# Design review: an antibody Fv against a Ktedonobacter hydrolase domain

Target, a 3-keto-disaccharide hydrolase domain-containing protein from Ktedonobacter sp.: MNTNFSDFTYQVTMQIARGDFAGITFRGDDANSRYYSYIFAQDGSYILFLYTSGTHPKTLKSGTASQFNTSSGQSNDIGVVARGSSISLYANKQEIATVTDSTFSSGQIGTIVYNTGNAVEAVYSNLKVWTF

Starting Fv: VH: EVQLQESGPSLVKPSQTLSLTCSVTGDSVTSLFWSWIRKFPGNKLEYMGYIDLEENTNYHPSLKSRISITRDTSKNQYYLQLNSVTTEDTATYYCARGFIGYWGQGTSVTVSS VL: DIVLTQSPATLSVTPGDSVSLSCRASQSVEDLLHWYQQKSHESPRLLIKYASTLMSGIPSRFSGSGSGTDFTLSINSVETEDFGMYFCQQTHSENLTFGGGTKLEIK

Backbone model:
Amino acid sequence: MNTNFSDFTYQVTMQIARGDFAGITFRGDDANSRYYSYIFAQDGSYILFLYTSGTHPKTLKSGTASQFNTSSGQSNDIGVVARGSSISLYANKQEIATVTDSTFSSGQIGTIVYNTGNAVEAVYSNLKVWTF
Amino acid sequence: EVQLQESGPSLVKPSQTLSLTCSVTGDSVTSLFWSWIRKFPGNKLEYMGYIDLEENTNYHPSLKSRISITRDTSKNQYYLQLNSVTTEDTATYYCARGFIGYWGQGTSVTVSS
Amino acid sequence: DIVLTQSPATLSVTPGDSVSLSCRASQSVEDLLHWYQQKSHESPRLLIKYASTLMSGIPSRFSGSGSGTDFTLSINSVETEDFGMYFCQQTHSENLTFGGGTKLEIK
């Protein structure tokens, strides 16, 4: 997705077939490594990262989500609602958390995988974006 | 399956630094989080903190001034450092994968002069 | 910190009895409450995650219920291998906490 979004709902269906961590990015500028990243591991743990130029990412939120289906081979819907500085995190259409961060107000959406030395495979489908 | 093994000294003197290593082996060794937990005499458990995949850390507020968790991905190890120990730090120390369910065998540490 | 209060502290039973162990949170942890068993000289073993989800390999005589602040671990027809310590854990807050434990012992 190469479109600029400010306030939106962004949802995908995601399956982590093998490997480490996968998720979505939003309000991003990939050329400068500036974006939010919302990722899951297969065990239902999650992180919301903030990437800014010249720094390690800041953790804005992390935890475990019982809403995430950890059964082998299962897909999960993951999503974000961004309204101004309010960022709400979703798994399977249920809210997990809401945080406040005003660092980025608009940018690109996308998908992301993290490889920490193992092969990673994630499948994405049903990508949907609604603006306000 | 993932296996976790703690190693380090069993006896540390007061005011010294406790240093422990967690060695990780198994099919898949990656997790978003890697944790340290300790069990005091009397069966009280305390979650000490964790390190994530980007080396950001979160520490229990009571330990924040003297704890450090680090990792070395090339050795597939992560580490606990606890500065300025007292006898109240005597405990069994566990490393754990993530927040729920995957603990090492534990290593007993006594803080005594 | 979210305080988890386990009761009773000690529960003495005969094999074959059915028991319930309580964990009460000082504020809502939703369903982010997990149960562990720890036998002497062993690491804690996860029995139940997310209040009621039984882990693979755990006997069906174990079950969990509750949400919010009040949680129960039930053991139907206690066996001799079940004696030991039982802990609850919450993962709702940034500062993860454990209960004080319930010792299940032979009468």
């Amino acid at each position: 997705m190469n479109t600029n979004f400010s306030d939106f709902t962004y949802q995908v269906t995601m399956q982590i077939a093998r490997g480490d961590f996968a998720g979505i990015t939003f309000r991003g500028d990939d050329a400068n490594s500036r974006y939010y990243s919302y990722i899951f591991a297969q065990d239902g743990s999650y992180i919301l990262f903030l990437y800014t130029s010249g720094t390690h990412p800041k953790t804005l939120k992390s935890g475990t989500a019982s809403q995430f289906n950890t059964s082998s081979g299962q897909s999960n819907d993951i999503g974000v609602v961004a309204r101004g500085s309010s960022i709400s995190l979703y798994a399977n259409k249920q809210e997990i958390a809401t945080v406040t961060d005003s660092t980025f107000s608009s940018g690109q959406i996308g998908t992301i995988v993290y490889n920490t030395g193992n092969a990673v495979e994630a499948v994405y489908s049903n990508l949907k974006v609604w603006t306000f | 399956e993932v296996q976790l093994q703690e190693s380090g000294p069993s006896l540390v003197k007061p005011s010294q630094t406790l240093s422990l290593t967690c060695s990780v082996t198994g099919d898949s060794v990656t997790s978003l989080f890697w944790s340290w937990i300790r069990k005091f005499p009397g069966n009280k458990l305390e979650y000490m903190g964790y390190i994530d995949l980007e080396e950001n850390t979160n520490y229990h507020p009571s330990l924040k001034s003297r704890i450090s968790i680090t990792r070395d991905t090339s050795k597939n190890q992560y580490y606990l450092q606890l500065n300025s120990v007292t006898t109240e730090d005597t405990a069994t120390y566990y490393c754990a994968r993530g927040f729920i369910g995957y603990w090492g065998q534990g290593t007993s540490v006594t803080v005594s002069s | 910190d979210i305080v988890l209060t386990q009761s009773p502290a000690t529960l003495s039973v005969t094999p074959g009895d059915s028991v319930s162990l309580s964990c009460r949170a000082s504020q809502s942890v939703e369903d982010l409450l997990h149960w562990y068993q720890q036998k002497s000289h062993e690491s804690p073993r996860l029995l139940i995650k997310y209040a009621s989800t039984l882990m693979s390999g755990i006997p069906s005589r174990f079950s969990g219920s509750g949400s919010g602040t009040d949680f129960t671990l039930s053991i139907n027809s206690v066996e001799t291998e079940d004696f030991g310590m039982y802990f609850c854990q919450q993962t709702h807050s940034e500062n993860l906490t454990f209960g004080g434990g319930t010792k299940l012992e032979i009468k």

The site lay mainly on strands, running from a hydrophobic patch (F21, I39, I47, F49, Y114) to a stretch of small residues (S62 to S66). The heavy chain covered the patch, and both chains met the stretch. Binder residues carry H: or L: for heavy or light chain, target residues have no prefix, and numbering is sequential along each chain. All structures and binding outcomes were computed rather than measured.

Candidate 1. The binder with H:L32G/H:I100N/L:T91S was a far weaker predicted hit than the starting design, and could not be placed reliably. H:L32 had rested against F21, I39, A41, S45, Y46 and I47, while H:I100 touched T64 and L:T91 hydrogen-bonded to it. Glycine removed a central side chain, a plausible cause, though either change beside T64 could have contributed.

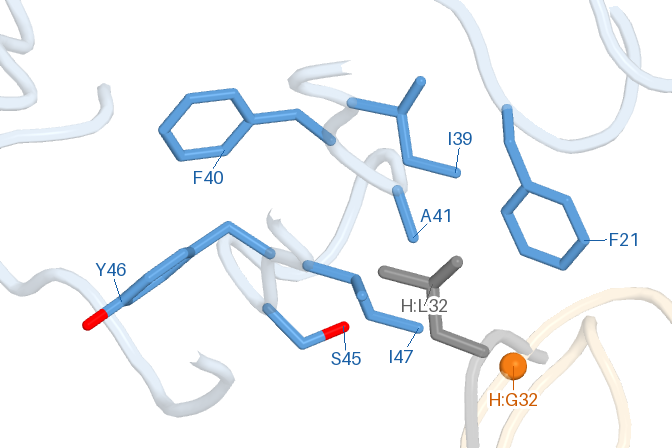
H:L32G laid onto the earlier pose near F21, I39, A41 and I47, with the old side chain gray, the new one orange and target residues blue. Dashes in these pictures mark polar contacts in a single prediction; the description keeps to bonds found in a majority of the models.

Candidate 2. H:D52M/H:F99Q/L:T91Y appeared to impair predicted binding severely, leaving no dependable pose. H:D52 had lain against I47 and F49, and H:F99 against G63 and T64. Lost nonpolar contact at H:99, or crowding where tyrosine replaced the small hydrogen-bonding L:T91, might explain the result.

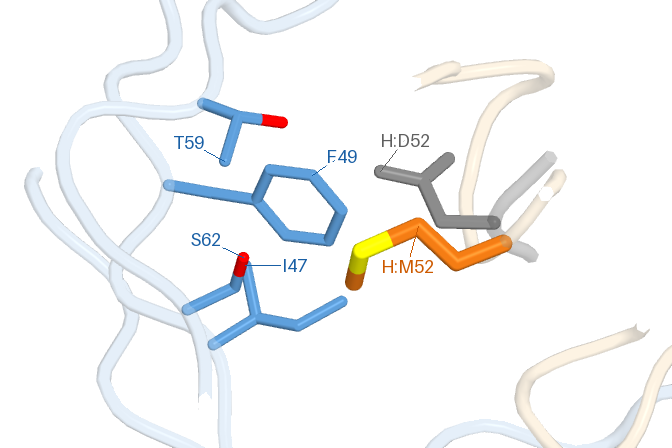
H:D52M laid onto the earlier pose near I47, F49, T59 and S62.

Candidate 3. Upon H:I100Q, the modelled complex formed far less readily, and its geometry was uncertain. This CDR-H3 isoleucine had contacted only T64. Such a large effect from one change suggested that its branched, nonpolar side chain might also support the loop's shape.

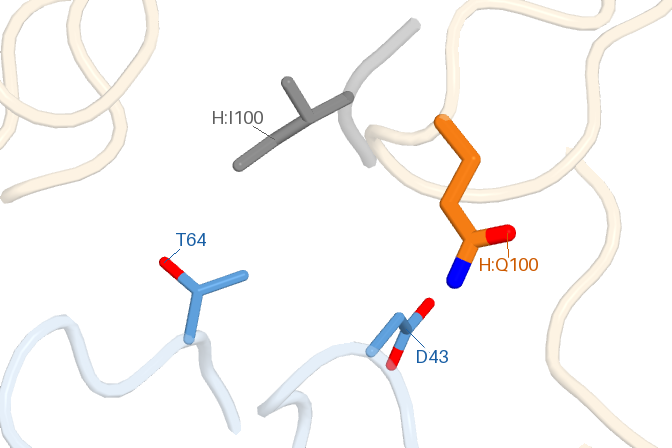
H:I100Q laid onto the earlier pose near D43 and T64.

Candidate 4. With H:S28M/H:L32K/H:N56Y, predicted binding worsened greatly and no trustworthy pose emerged. H:S28 had made no steady contact, but lysine brought charge to leucine's largely nonpolar seat. Tyrosine also removed the H:N56 amide that had hydrogen-bonded to T59 and the P57 backbone. Either could have been costly.

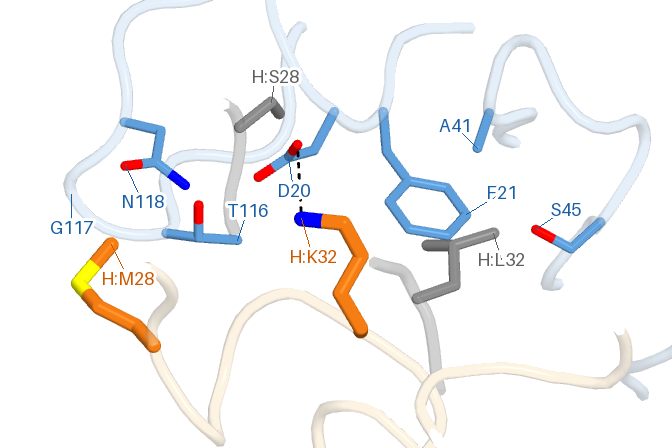
H:L32K and H:S28M with F21, A41, S45 and N118.

Candidate 5. L:Y50M seemed to hurt modelled binding badly, and the Fv found no clear position. The CDR-L2 tyrosine had covered A65 and S66. Methionine, although hydrophobic, is flexible and probably could not replace a flat ring against these small residues.

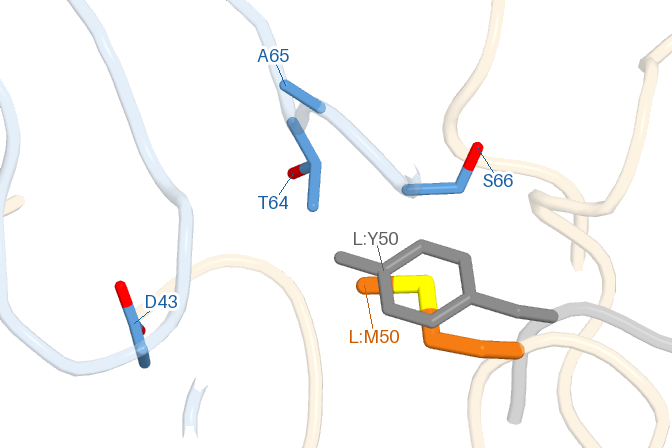
L:Y50M with T64, A65 and S66.

Candidate 6. The L:Y50T binder was a much weaker predicted hit than the working design, still the original Fv, and again lacked a reliable pose. Threonine offered a hydroxyl but little reach toward A65 and S66. Together with methionine, it pointed to the ring as the useful feature.

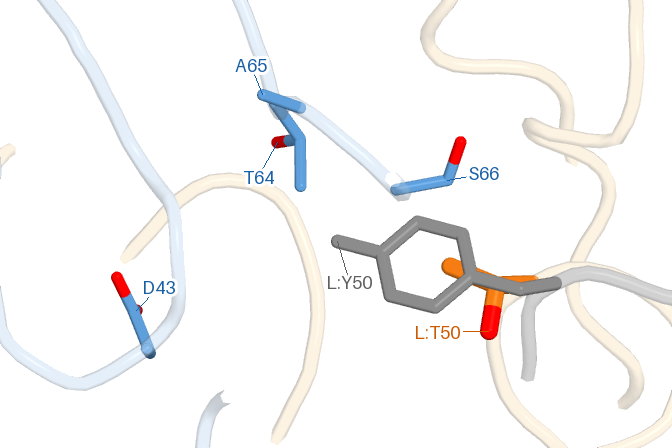
L:Y50T with T64, A65 and S66.

Candidate 7. H:F99L appeared to improve predicted binding greatly, and this became the working design. Leucine in CDR-H3 touched G63 and T64, just as phenylalanine had, so the contacts alone did not explain the gain. A smaller nonpolar side chain may have fitted more comfortably against the exposed backbone at G63.

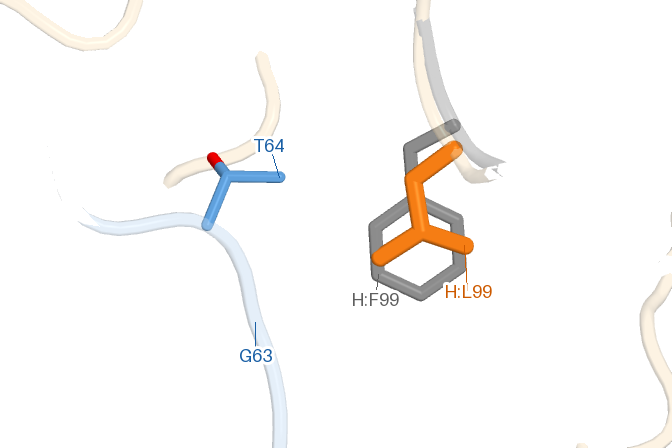
H:F99L with G63 and T64.

Candidate 8. Upon H:L53I, the modelled complex formed about as readily as before, and the change was not kept. Isoleucine in CDR-H2 retained F21, F49 and Y114 but lost I39, while H:L32 lost contact with A41. The aromatic patch apparently accepted either isomer.

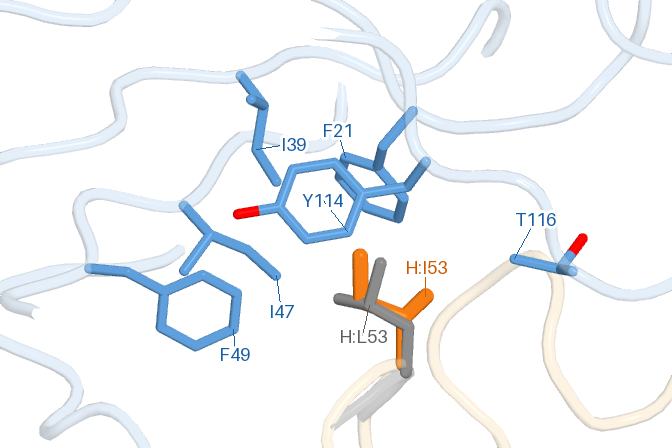
H:L53I with F21, I39, F49 and Y114.

Candidate 9. For H:S28H/H:L32E/H:E54N, predicted binding fell sharply, with no credible pose. Glutamate placed a charge where H:L32 had touched A41, probably a poor match. The shorter asparagine also put at risk the H:E54 contacts with F49 and P57 and its hydrogen bond to Y51. H:S28 had no steady partner to lose.

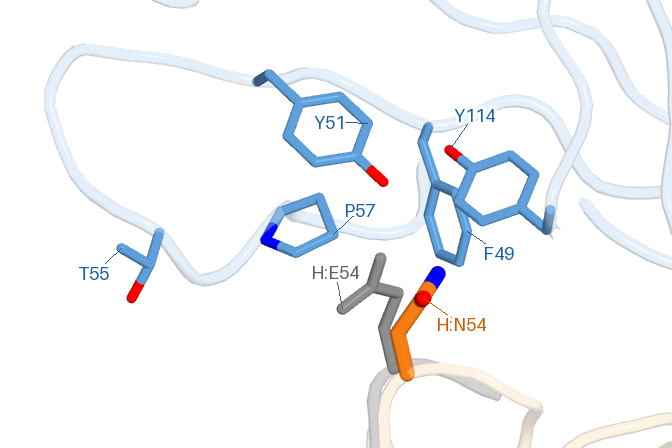
H:E54N laid onto the earlier pose near F49, Y51 and P57.

Candidate 10. H:L53I/H:E54V/L:Y50F seemed to help modelled binding, and all three changes joined H:F99L in the working design. Valine gave up the hydrogen bond to Y51 but kept F49, P57 and a backbone hydrogen bond to H56, against which it now also nestled. L:F50 covered T64, A65 and S66 as tyrosine had, so the hydroxyl looked dispensable. H:I53 again lost I39, and H:D52 lost F49. Since H:L53I alone had been neutral, the gain probably involved the other changes, perhaps by removing a charge beside F49.

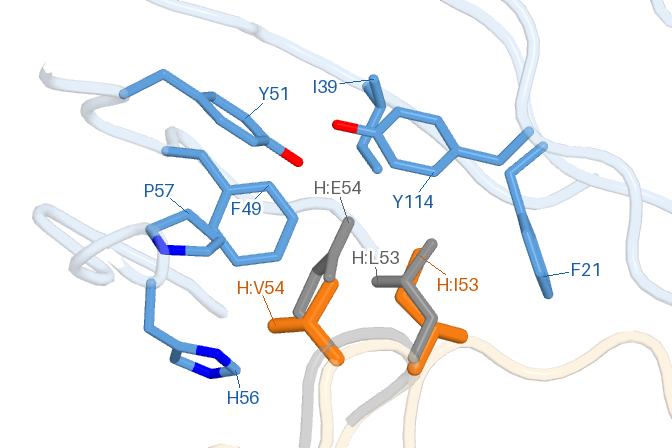
H:L53I and H:E54V with F21, F49, Y51, H56 and P57.

Candidate 11. The binder with H:I53L/H:V54F/L:D31N was a weaker predicted hit than the working design. H:L53 kept the same aromatic partners, and L:N31 preserved the hydrogen bond to S66. H:F54 reached Y114 but lost both the contact with H56 and the backbone hydrogen bond to it, making the bulky ring the likeliest cause.

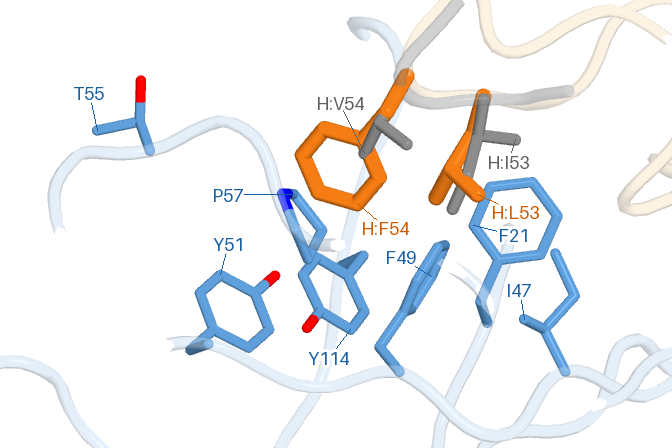
H:V54F and H:I53L with F21, F49, P57 and Y114.

Candidate 12. H:L32I/H:Y50L/H:D52T appeared to impair predicted binding heavily, and the pose became unreliable. H:L32 had fitted among F21, F40, A41, S45, Y46 and I47, whereas H:Y50 only grazed S62 and H:D52 touched I47. Isoleucine's branching near the backbone may have spoiled that fit, or the other changes may have disturbed CDR-H2.

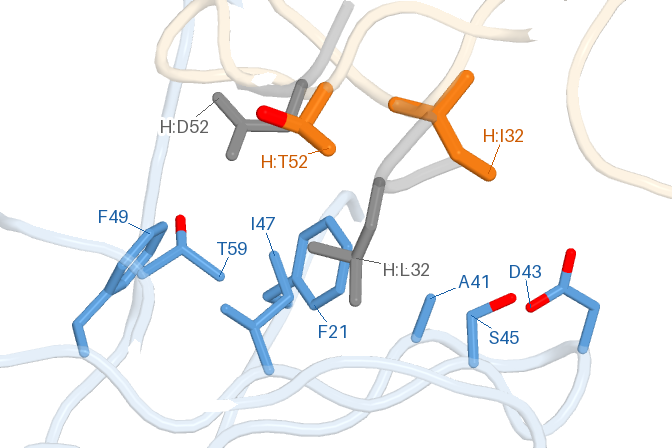
H:L32I and H:D52T with F21, A41, S45, I47 and F49.

Candidate 13. Upon H:V29Q/H:F33L/L:F50R, the modelled complex formed less readily and the Fv shifted. H:L33 kept S45 and S62 but traded I47 for G63. L:R50 kept S66 but left T64 and A65 for Q67, and position H:29 still had no steady contact. New hydrogen bonds linked H:S31 to D43 and S45, and the H:L32 backbone to S45. They apparently did not offset the loss of both rings and of the H:N56 bonds to H56, P57 and T59.

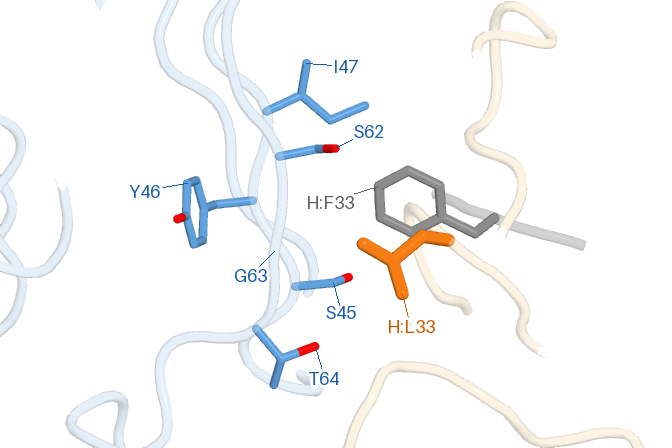
H:F33L with S45, I47, S62 and G63.

Candidate 14. With H:T30P/H:S31D/H:I53A, predicted binding worsened. Proline touched T116 where threonine had touched G19. H:S31 had only brushed F21 and D43, and its replacement put a negative charge close to that of D43. Alanine kept F21 but no longer reached F49 or Y114. Repulsion and lost hydrophobic contact were both plausible causes.

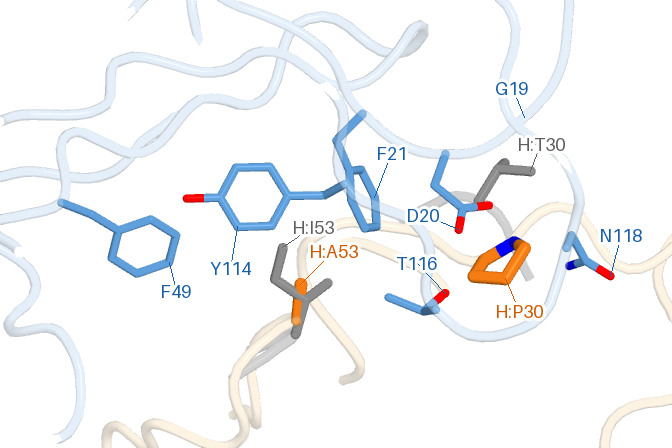
H:T30P and H:I53A with G19, F21, F49, Y114 and T116.

Candidate 15. H:L32T/H:D52N/L:D31I seemed to hurt modelled binding severely, with no well-defined complex. Threonine offered less nonpolar surface toward F21 and I47, asparagine removed the charge of H:D52 beside I47, and isoleucine could not supply a side-chain hydrogen bond to S66. Their effects could not be separated.

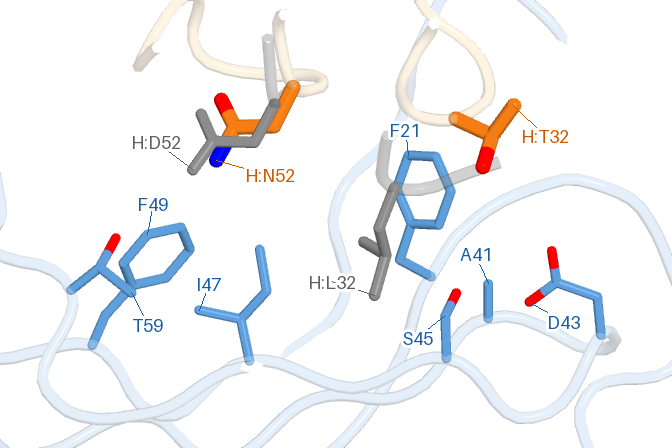
H:L32T and H:D52N laid onto the earlier pose near F21, A41, I47 and F49.

Candidate 16. The H:S31A/H:L32E/L:F50L binder was a far weaker predicted hit than the working design, and its placement was uncertain. H:S31 had made only slight contact. The likelier causes were the charge facing F21 and I47 and the removal of the ring over T64, A65 and S66.

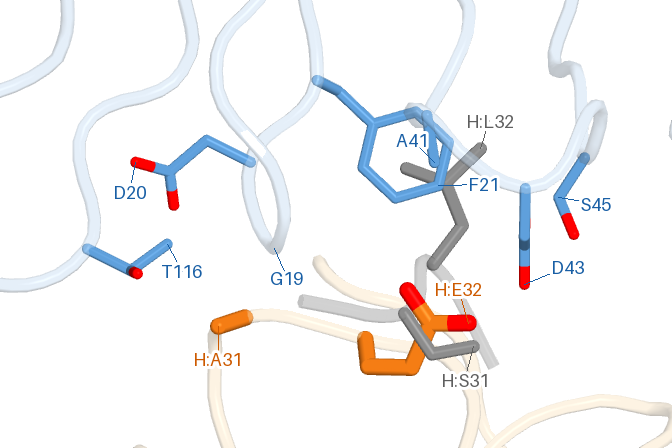
H:L32E and H:S31A with F21, A41, D43 and S45.

The best design was candidate 10, carrying H:L53I/H:E54V/H:F99L/L:Y50F. It was predicted to bind far better than the starting Fv, with a confidently modelled interface.

Final Fv: VH: EVQLQESGPSLVKPSQTLSLTCSVTGDSVTSLFWSWIRKFPGNKLEYMGYIDIVENTNYHPSLKSRISITRDTSKNQYYLQLNSVTTEDTATYYCARGLIGYWGQGTSVTVSS VL: DIVLTQSPATLSVTPGDSVSLSCRASQSVEDLLHWYQQKSHESPRLLIKFASTLMSGIPSRFSGSGSGTDFTLSINSVETEDFGMYFCQQTHSENLTFGGGTKLEIK

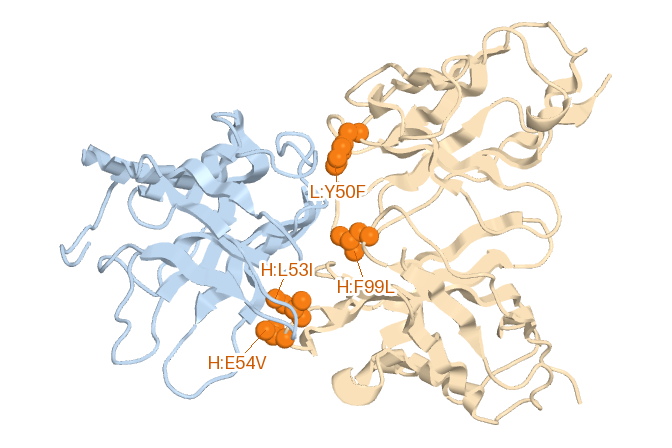
The whole final complex, with the target pale blue, the binder pale orange and side chains that differ from the start as orange spheres.

On the hydrophobic patch, the predictions favored leucine at H:32 against F21, A41 and I47, phenylalanine at H:33 against I47, and leucine or isoleucine at H:53 against F21, F49 and Y114. Compact valine suited H:54 beside F49, H56 and P57. Every candidate that replaced H:L32 fared far worse, though each carried other changes.

Along G63 to S66, the predictions favored leucine over phenylalanine at H:99, isoleucine over glutamine at H:100, and an aromatic ring at L:50, each supported by single changes. The best model also retained hydrogen bonds from H:N56 to H56, P57 and T59, from L:T91 to T64, from L:D31 to S66 and from L:K49 to T70. The clearest things to avoid were loss of the L:50 ring and glutamine at H:100. Combined changes also argued, less firmly, against charge at H:32, an acid at H:31 near D43, alanine at H:53 and a bulky ring at H:54.